Designing a minibinder against a class IV adenylate cyclase

How can a small helical protein grip a surface of strands and loops where charged, polar and oily groups lie side by side? Covering oily groups is generally favorable, but each polar group that loses its water needs a new partner. Our target, a class IV adenylate cyclase from Bacteroidota, poses this problem to a 66-residue binder. All structures and binding effects here are computed predictions, not laboratory measurements.

Target sequence: MKKMAYKDFTIKAIVTDFSRTESLLKDLAVLKGIDHQKDTYFNVSKGKLKLRQGTIENLITHYERIEDDGMEKTIVYQYDANPTRNQIDSLFQNHKIIGTVEKIRRIYFSGIIKIHLDTLPDQRTFIEIEAIDSSDSIQSEELKAQCISMKRKLEISDEYLVKTGYLAAES

Starting binder: KLTLDEQLEQYLKYMASEVAILIVFYENSKKGEGNVTDENLEEQLENQIKQFIEFLKEYIERKKAQ

Computed backbone of the complex, before any changes:
């Protein structure tokens, strides 16, 4: 059961040396796959409402990101896995599009750590490190420490840290 | 550096976590906090199994090369 209070922490950074970063990732984590994602964002009064149409992930989610100790945590208001055509049509009928983002996402994992190595059409590259506790069995400080530990192992400098999100006004 | 057997162990942990998250979303949907139907849950579980099979095929080929 995904509760409003499940814990996650995310770090996002600009990647300046893709080859070095991916070499480190291959030593530290397992590649799940390469997801070709088109994300459509819709106008809502709170948070973000997003449709993801990917080769691996397909979802509608309404969520908000909140800053916590230089990281971001996610509050999920709505999550619809593998939405039907009717759900997608309803989304487009009831909301205005505010932007789209296309990217290639390489999805890696190491235990509870999910790592995304993302490339945008303009070739900019980003990395996201997400630590997720889906069972409320890990203290928040330990979950943050695991995220920071992976950041250090991947040689990510604080000067390259950025806020999550790829929409032009908010990325 | 992860050995091949450690990679398999990490994949099993990842699958367990993904299944747990899907079940949480499904239970939330029964409380009106989302929209994961029985059919959606079944489809997502089938996708996880398909991905695991593809991982195992690659793992077996790499194991033979050792």
């Amino acid at each position: 059961m995904k509760k409003m209070a499940y814990k996650d922490f995310t770090i996002k950074a600009i990647v300046t040396d893709f080859s070095r970063t991916e070499s480190l990732l291959k030593d530290l984590a397992v590649l799940k796959g390469i997801d070709h994602q088109k994300d459509t964002y819709f106008n809502v009064s709170k948070g973000k409402l997003k449709l993801r149409q990917g080769t691996i992930e397909n979802l509608i989610t309404h969520y908000e990101r909140i800053e916590d100790d230089g990281m971001e945590k996610t509050i999920v208001y709505q999550y619809d896995a593998n939405p039907t055509r009717n759900q997608i049509d309803s989304l487009f009928q009831n909301h205005k599009i505010i932007g789209t983002v296309e990217k290639i996402r390489r999805i890696y994992f190491s235990g509870i750590i999910k790592i995304h190595l993302d490339t945008l059409p303009d070739q900019r590259t980003f990395i996201e490190i997400e630590a997720i506790d889906s069972s409320d069995s890990i203290q928040s400080e330990e979950l943050k420490a695991q995220c920071i530990s992976m950041k250090r192992k991947l040689e990510i400098s604080d000067e390259y840290l950025v806020k999550t999100g790829y929409l032009a006004a908010e990325s | 550096k992860l050995t091949l057997d450690e990679q398999l162990e990490q994949y099993l942990k990842y699958m367990a976590s993904e299944v747990a998250i899907l079940i949480v979303f499904y239970e939330n949907s029964k409380k009106g906090e989302g929209n994961v139907t029985d059919e959606n849950l079944e489809e997502q579980l089938e996708n996880q199994i398909k991905q695991f099979i593809e991982f195992l095929k690659e793992y077996i080929e790499r194991k033979k090369a050792q």

Every swap is in the binder. Each mutant is compared with the parent sequence, the best design so far, and its swaps carry forward only if it improves on that parent.

The starting binder has no reliable placement on the target, so its contacts are unknown. What does Q10→K + N40→L, one swap in each helix, do?

Prediction: The mutant scores below the parent sequence. It has no reliable placement either, so contacts cannot tell us why.

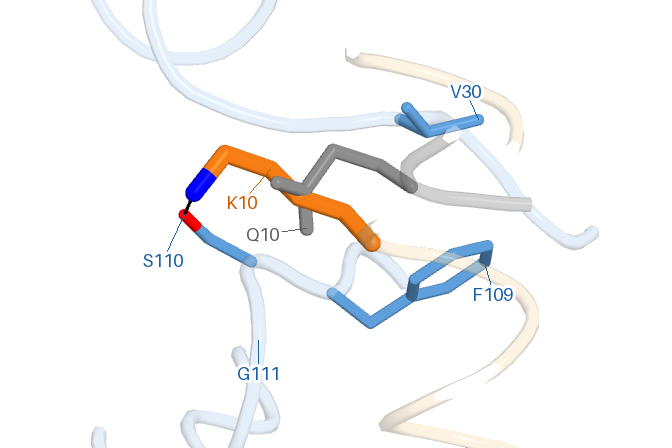
Q10→K beside target V30, F109, S110 and G111, with the old side chain gray, the new one orange and target residues blue. Here and below, any dashes link polar atoms that lie close in one sampled model; some don't hold up in repeat predictions, and the text doesn't count them.

Still with no contacts to guide us, what about A20→N + K31→F in the first helix?

Prediction: This mutant is predicted to bind far more tightly and becomes the parent sequence. Binder N20 rests against target S134, and binder F31 against target M1, K2 and K3. Replacing lysine with a ring may relieve repulsion and cover nonpolar carbons, though either swap could be responsible.

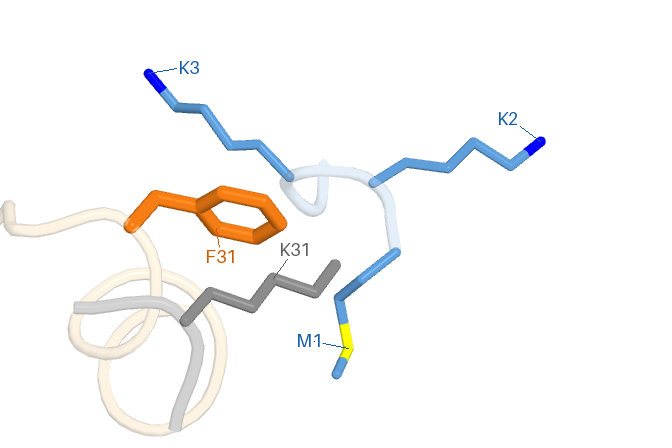
K31→F with target M1, K2 and K3.

In the first helix, Y11 lies against target F109, and K13 against target G111. What follows from Y11→N + K13→I?

Prediction: The pair is expected to hurt badly, and the binder loses its defined position. Removing a contact between two aromatic rings is a plausible cause, but it is not tested alone.

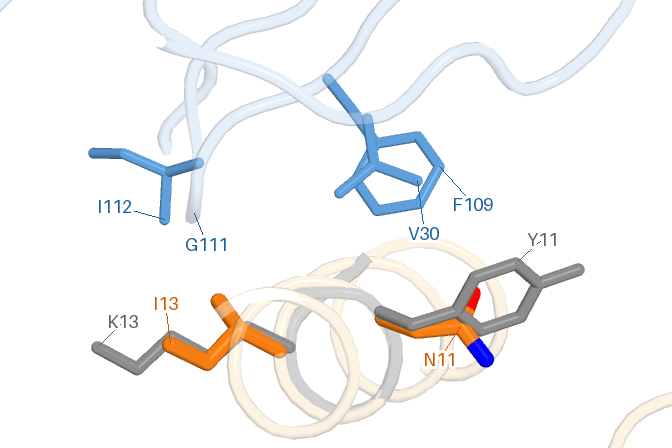
Y11→N + K13→I with target V30, F109, G111 and I112.

Binder Y11 meets target F109, E18 grazes target K32, and loop residue V36 leans on target D80. How does Y11→W + E18→I + V36→D fare?

Prediction: It comes out far behind, with no dependable bound arrangement. The new aspartate may repel target D80, although the other swaps could also contribute.

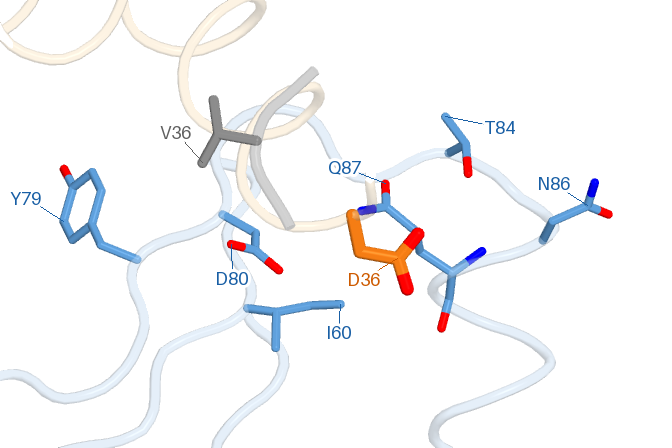
V36→D, laid onto the parent's pose, with target Y79, D80, T84 and Q87.

F25, in the first helix, sits among target Y6, V76 and Y79, while loop residue G34 skims target Y77, Q78 and D80. What would you expect of F25→Y + G34→T?

Prediction: The mutant scores about level, so the parent stays. Binder Y25 keeps the same neighbors and T34 meets target V76, while contacts with target D27 are lost. The patch around the ring seems to tolerate a hydroxyl.

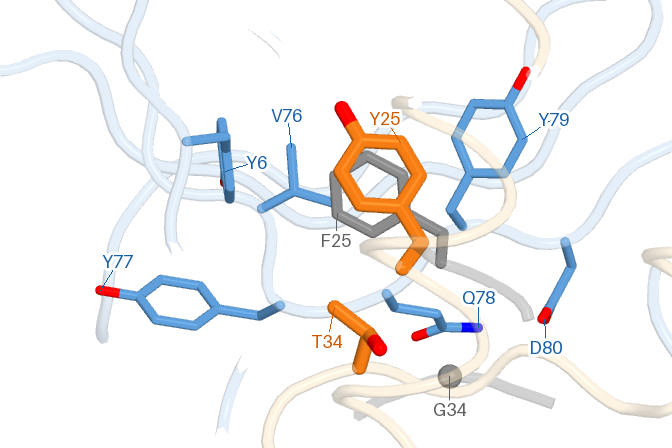
F25→Y + G34→T with target Y6, V76, Y77, Q78, Y79 and D80.

Along the first helix, S17 has a backbone hydrogen bond with target S134, and E27 touches target M4. What happens with S17→I + E27→I?

Prediction: The mutant is predicted to bind more weakly. Binder I27 still touches target M4, but I17 trades the hydrogen bond for contact with target I112. Bonds to target D27 and K32 also disappear, so the added oily surface may not repay the polar losses.

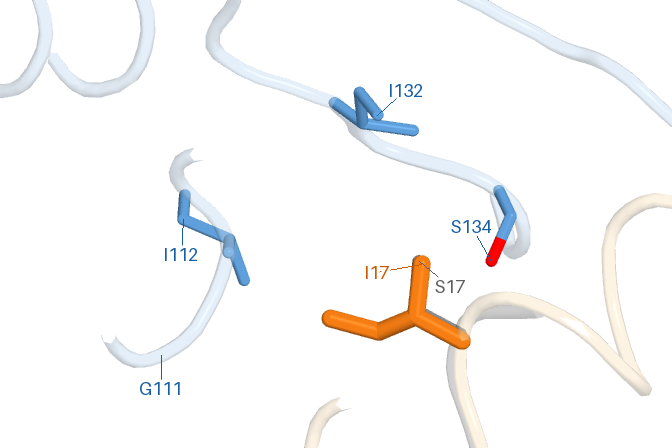
S17→I with target G111, I112, I132 and S134.

Helical I21 nestles against target Y6, Y79 and I132, and loop residue N35 makes backbone hydrogen bonds with target D80 and Q87. Where does I21→P + N35→S land?

Prediction: It lands far below the parent sequence, with no credible placement. Proline lacks the amide hydrogen a helix needs and is the natural suspect, though the loop swap may share the blame.

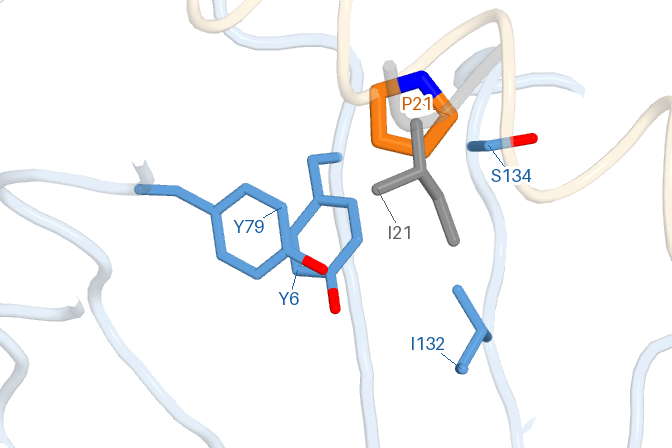
I21→P with target Y6, Y79, I132 and S134.

The binder's terminal K1 touches target D27, and F25 contacts target Y6, V76 and Y79. What does K1→E + F25→W bring?

Prediction: The pair is expected to hurt. Binder W25 keeps its neighbors, reaches target Q78 and hydrogen-bonds to target Y6, while E1 hardly meets target D27. Repulsion between those acids, or the larger ring's bulk, may outweigh the added contacts.

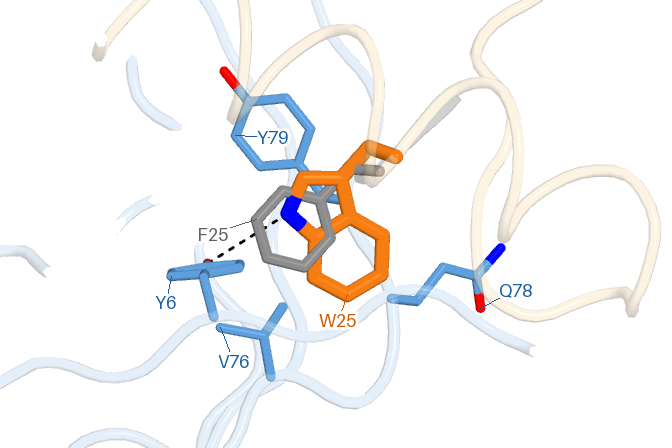
F25→W with target Y6, V76, Q78 and Y79.

Back in the binder's loop, V36 rests on target D80. What does V36→M do alone?

Prediction: It comes out ahead and joins the parent sequence. Binder M36 makes a backbone hydrogen bond with target D80, and N40 gains a bond to target Q87, though one to target M4 is lost. An unbranched side chain may let the loop settle against the strand.

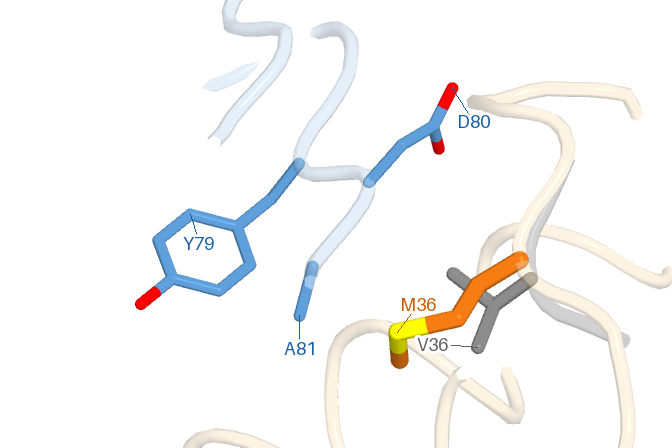
V36→M with target Y79, D80 and A81.

Binder K13 touches target G111, N35 bonds to target D80 and Q87, and Q51, in the second helix, just reaches target K32. How about K13→I + N35→T + Q51→F?

Prediction: Little changes overall, and the parent stays. Binder I13 still touches target G111 and F51 lies against target K32 and I56, but the loop loses hydrogen bonds at positions 35 and 36. Gains and losses may cancel. Tolerance of I13 here also points toward Y11→N as the earlier culprit.

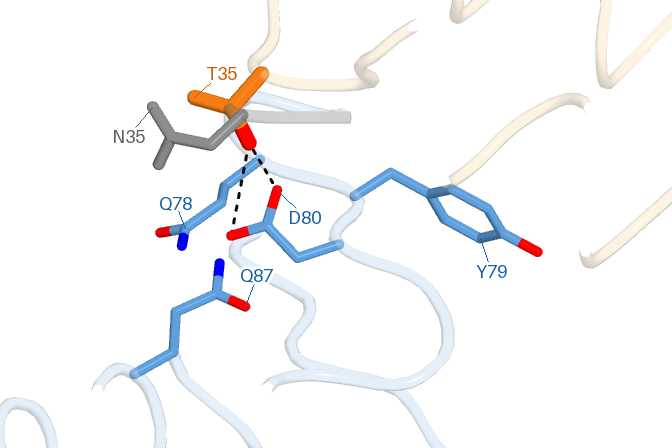
N35→T with target Q78, Y79, D80 and Q87.

Consider binder F25 again, amid target Y6, V76 and Y79. What is the effect of F25→I?

Prediction: The mutant is predicted to bind far more weakly. Binder I25 retains target V76 and Y79 but loses target Y6, and hydrogen bonds in and near the binder's loop vanish. Since tyrosine is tolerated, this patch probably needs a ring's reach and flat face, beyond mere oiliness.

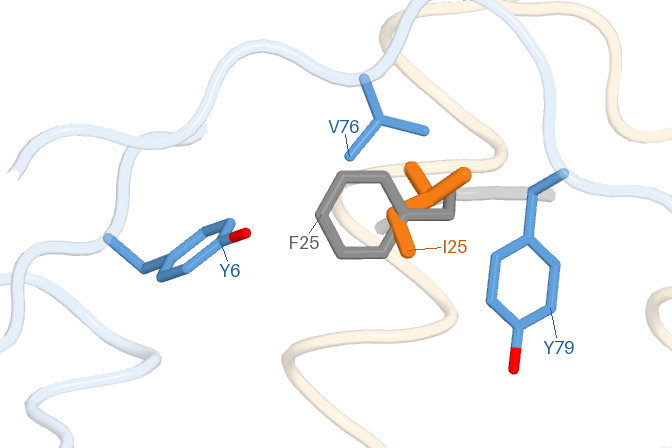
F25→I with target Y6, V76 and Y79.

M15, in the first helix, has no lasting target contact, while N40, in the second, hydrogen-bonds to target Q87 and the backbone of target N82. What comes of M15→L + N40→Q?

Prediction: The pair is expected to help, and both swaps carry forward. Binder Q40 keeps those bonds, L15 still has no steady partner, and E18 gains a salt bridge with target K114. The helices may sit differently, but contacts at the swapped positions do not explain the gain.

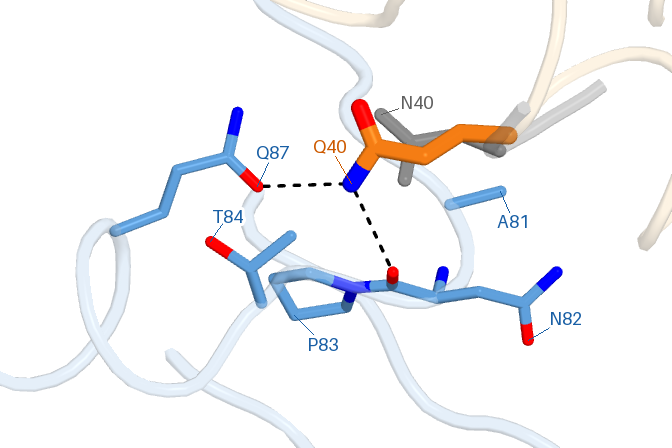
N40→Q with target A81, N82, P83, T84 and Q87.

Binder N35 still makes its backbone bonds with target D80 and Q87. What does N35→T do by itself?

Prediction: It scores below the parent sequence. Binder T35 bonds to both partners, though its link to target Q87 is no longer a backbone bond, and the salt bridge to target K114 goes. Threonine's branching may reshape the loop and shift the neighboring helix.

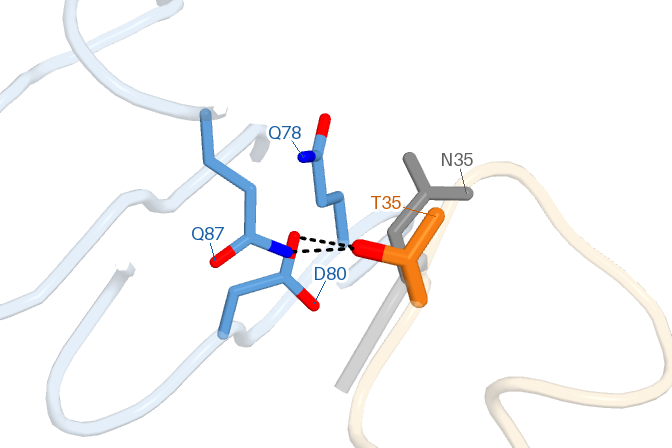
N35→T with target Q78, D80 and Q87.

On the second helix, E43 lies against target N82 and Q48 brushes target K32. How does E43→L + Q48→E compare?

Prediction: It roughly ties, and neither swap is kept. Binder L43 maintains its contact and E48 forms a salt bridge with target K32, but E18 loses its bridge to target K114. One ion pair may simply replace another.

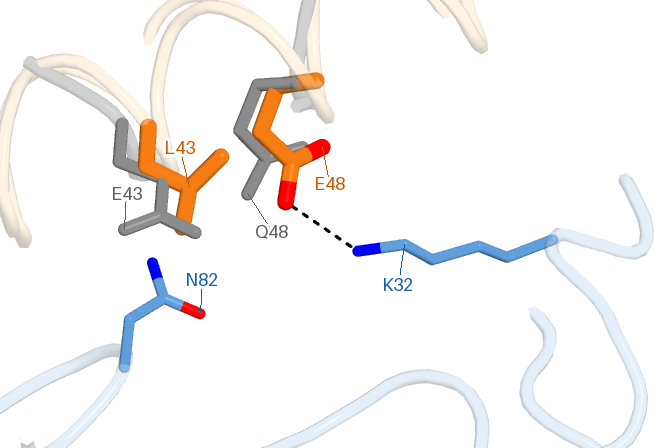
E43→L + Q48→E with target K32 and N82.

Y14, in the first helix, lies against target K32 and F109 and hydrogen-bonds to that lysine. What would Y14→W do?

Prediction: It comes out behind. Binder W14 spreads over target F109, I112, K114 and I132, but loses the bond to target K32, while Q10 lets go of target S110. Tyrosine's size and hydroxyl apparently fit better than a broader ring.

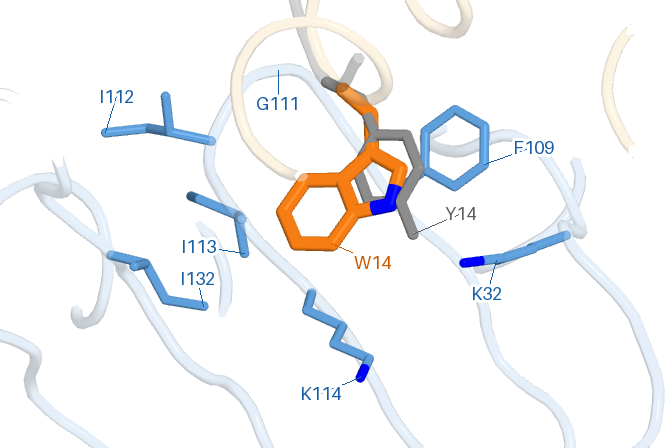
Y14→W with target K32, F109, I112, K114 and I132.

Binder I21 now contacts target Y6, I132 and S134, E43 meets target N82, and Q51 rests on target K32. What do you make of I21→K + E43→L + Q51→F?

Prediction: This mutant is predicted to bind more tightly and becomes the parent sequence. Binder F51 covers target K32 and I56, L43 stays on target N82, and Q48 gains a hydrogen bond to target K32. Binder K21 touches target Y6 but approaches the like charge of target K114. Better nonpolar contact may outweigh that repulsion, though no swap can be credited separately.

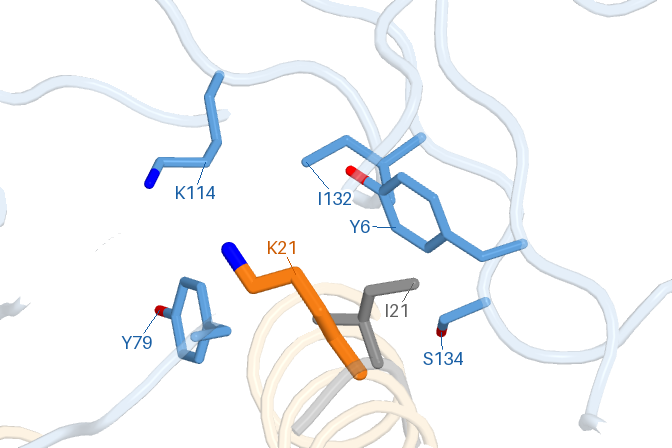
I21→K with target Y6, Y79, K114, I132 and S134.

That mutant is the best overall, far ahead of the start in the prediction. It carries M15→L + A20→N + I21→K + K31→F + V36→M + N40→Q + E43→L + Q51→F, and its interface is modelled with confidence.

Final binder: KLTLDEQLEQYLKYLASEVNKLIVFYENSKFGEGNMTDEQLELQLENQIKFFIEFLKEYIERKKAQ

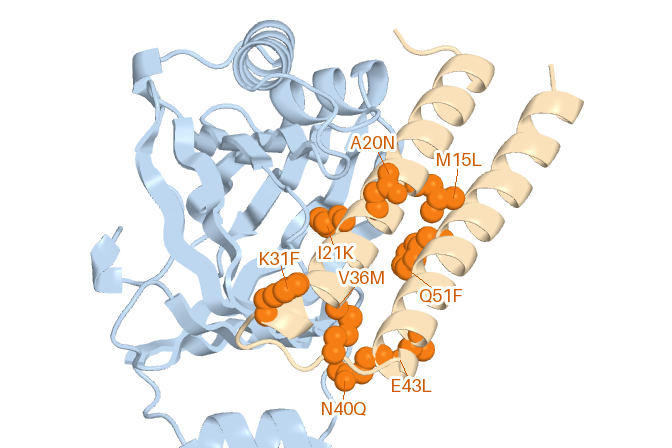
The whole final complex, with the target pale blue, the binder pale orange and side chains that differ from the start as orange spheres.

So what does this target want? The predictions favor aromatic rings along the binder's first helix: Y14 against target K32 and F109, and F25 among target Y6, V76 and Y79. Binder Y11 on target F109, F31 on the target's N-terminus and the second helix's F51 by target I56 fit the same pattern, though only combined swaps support them. The predictions also favor hydrogen bonds to target D80, N82 and Q87, supplied by unbranched N35 and M36 in the binder's loop and an amide side chain at position 40.

They disfavor isoleucine at binder position 25, tryptophan at 14 and threonine at 35, and, less certainly, proline within the first helix or an acid facing target D80. A larger side chain with more neighbors is no guarantee of tighter predicted binding, especially when existing hydrogen bonds are lost.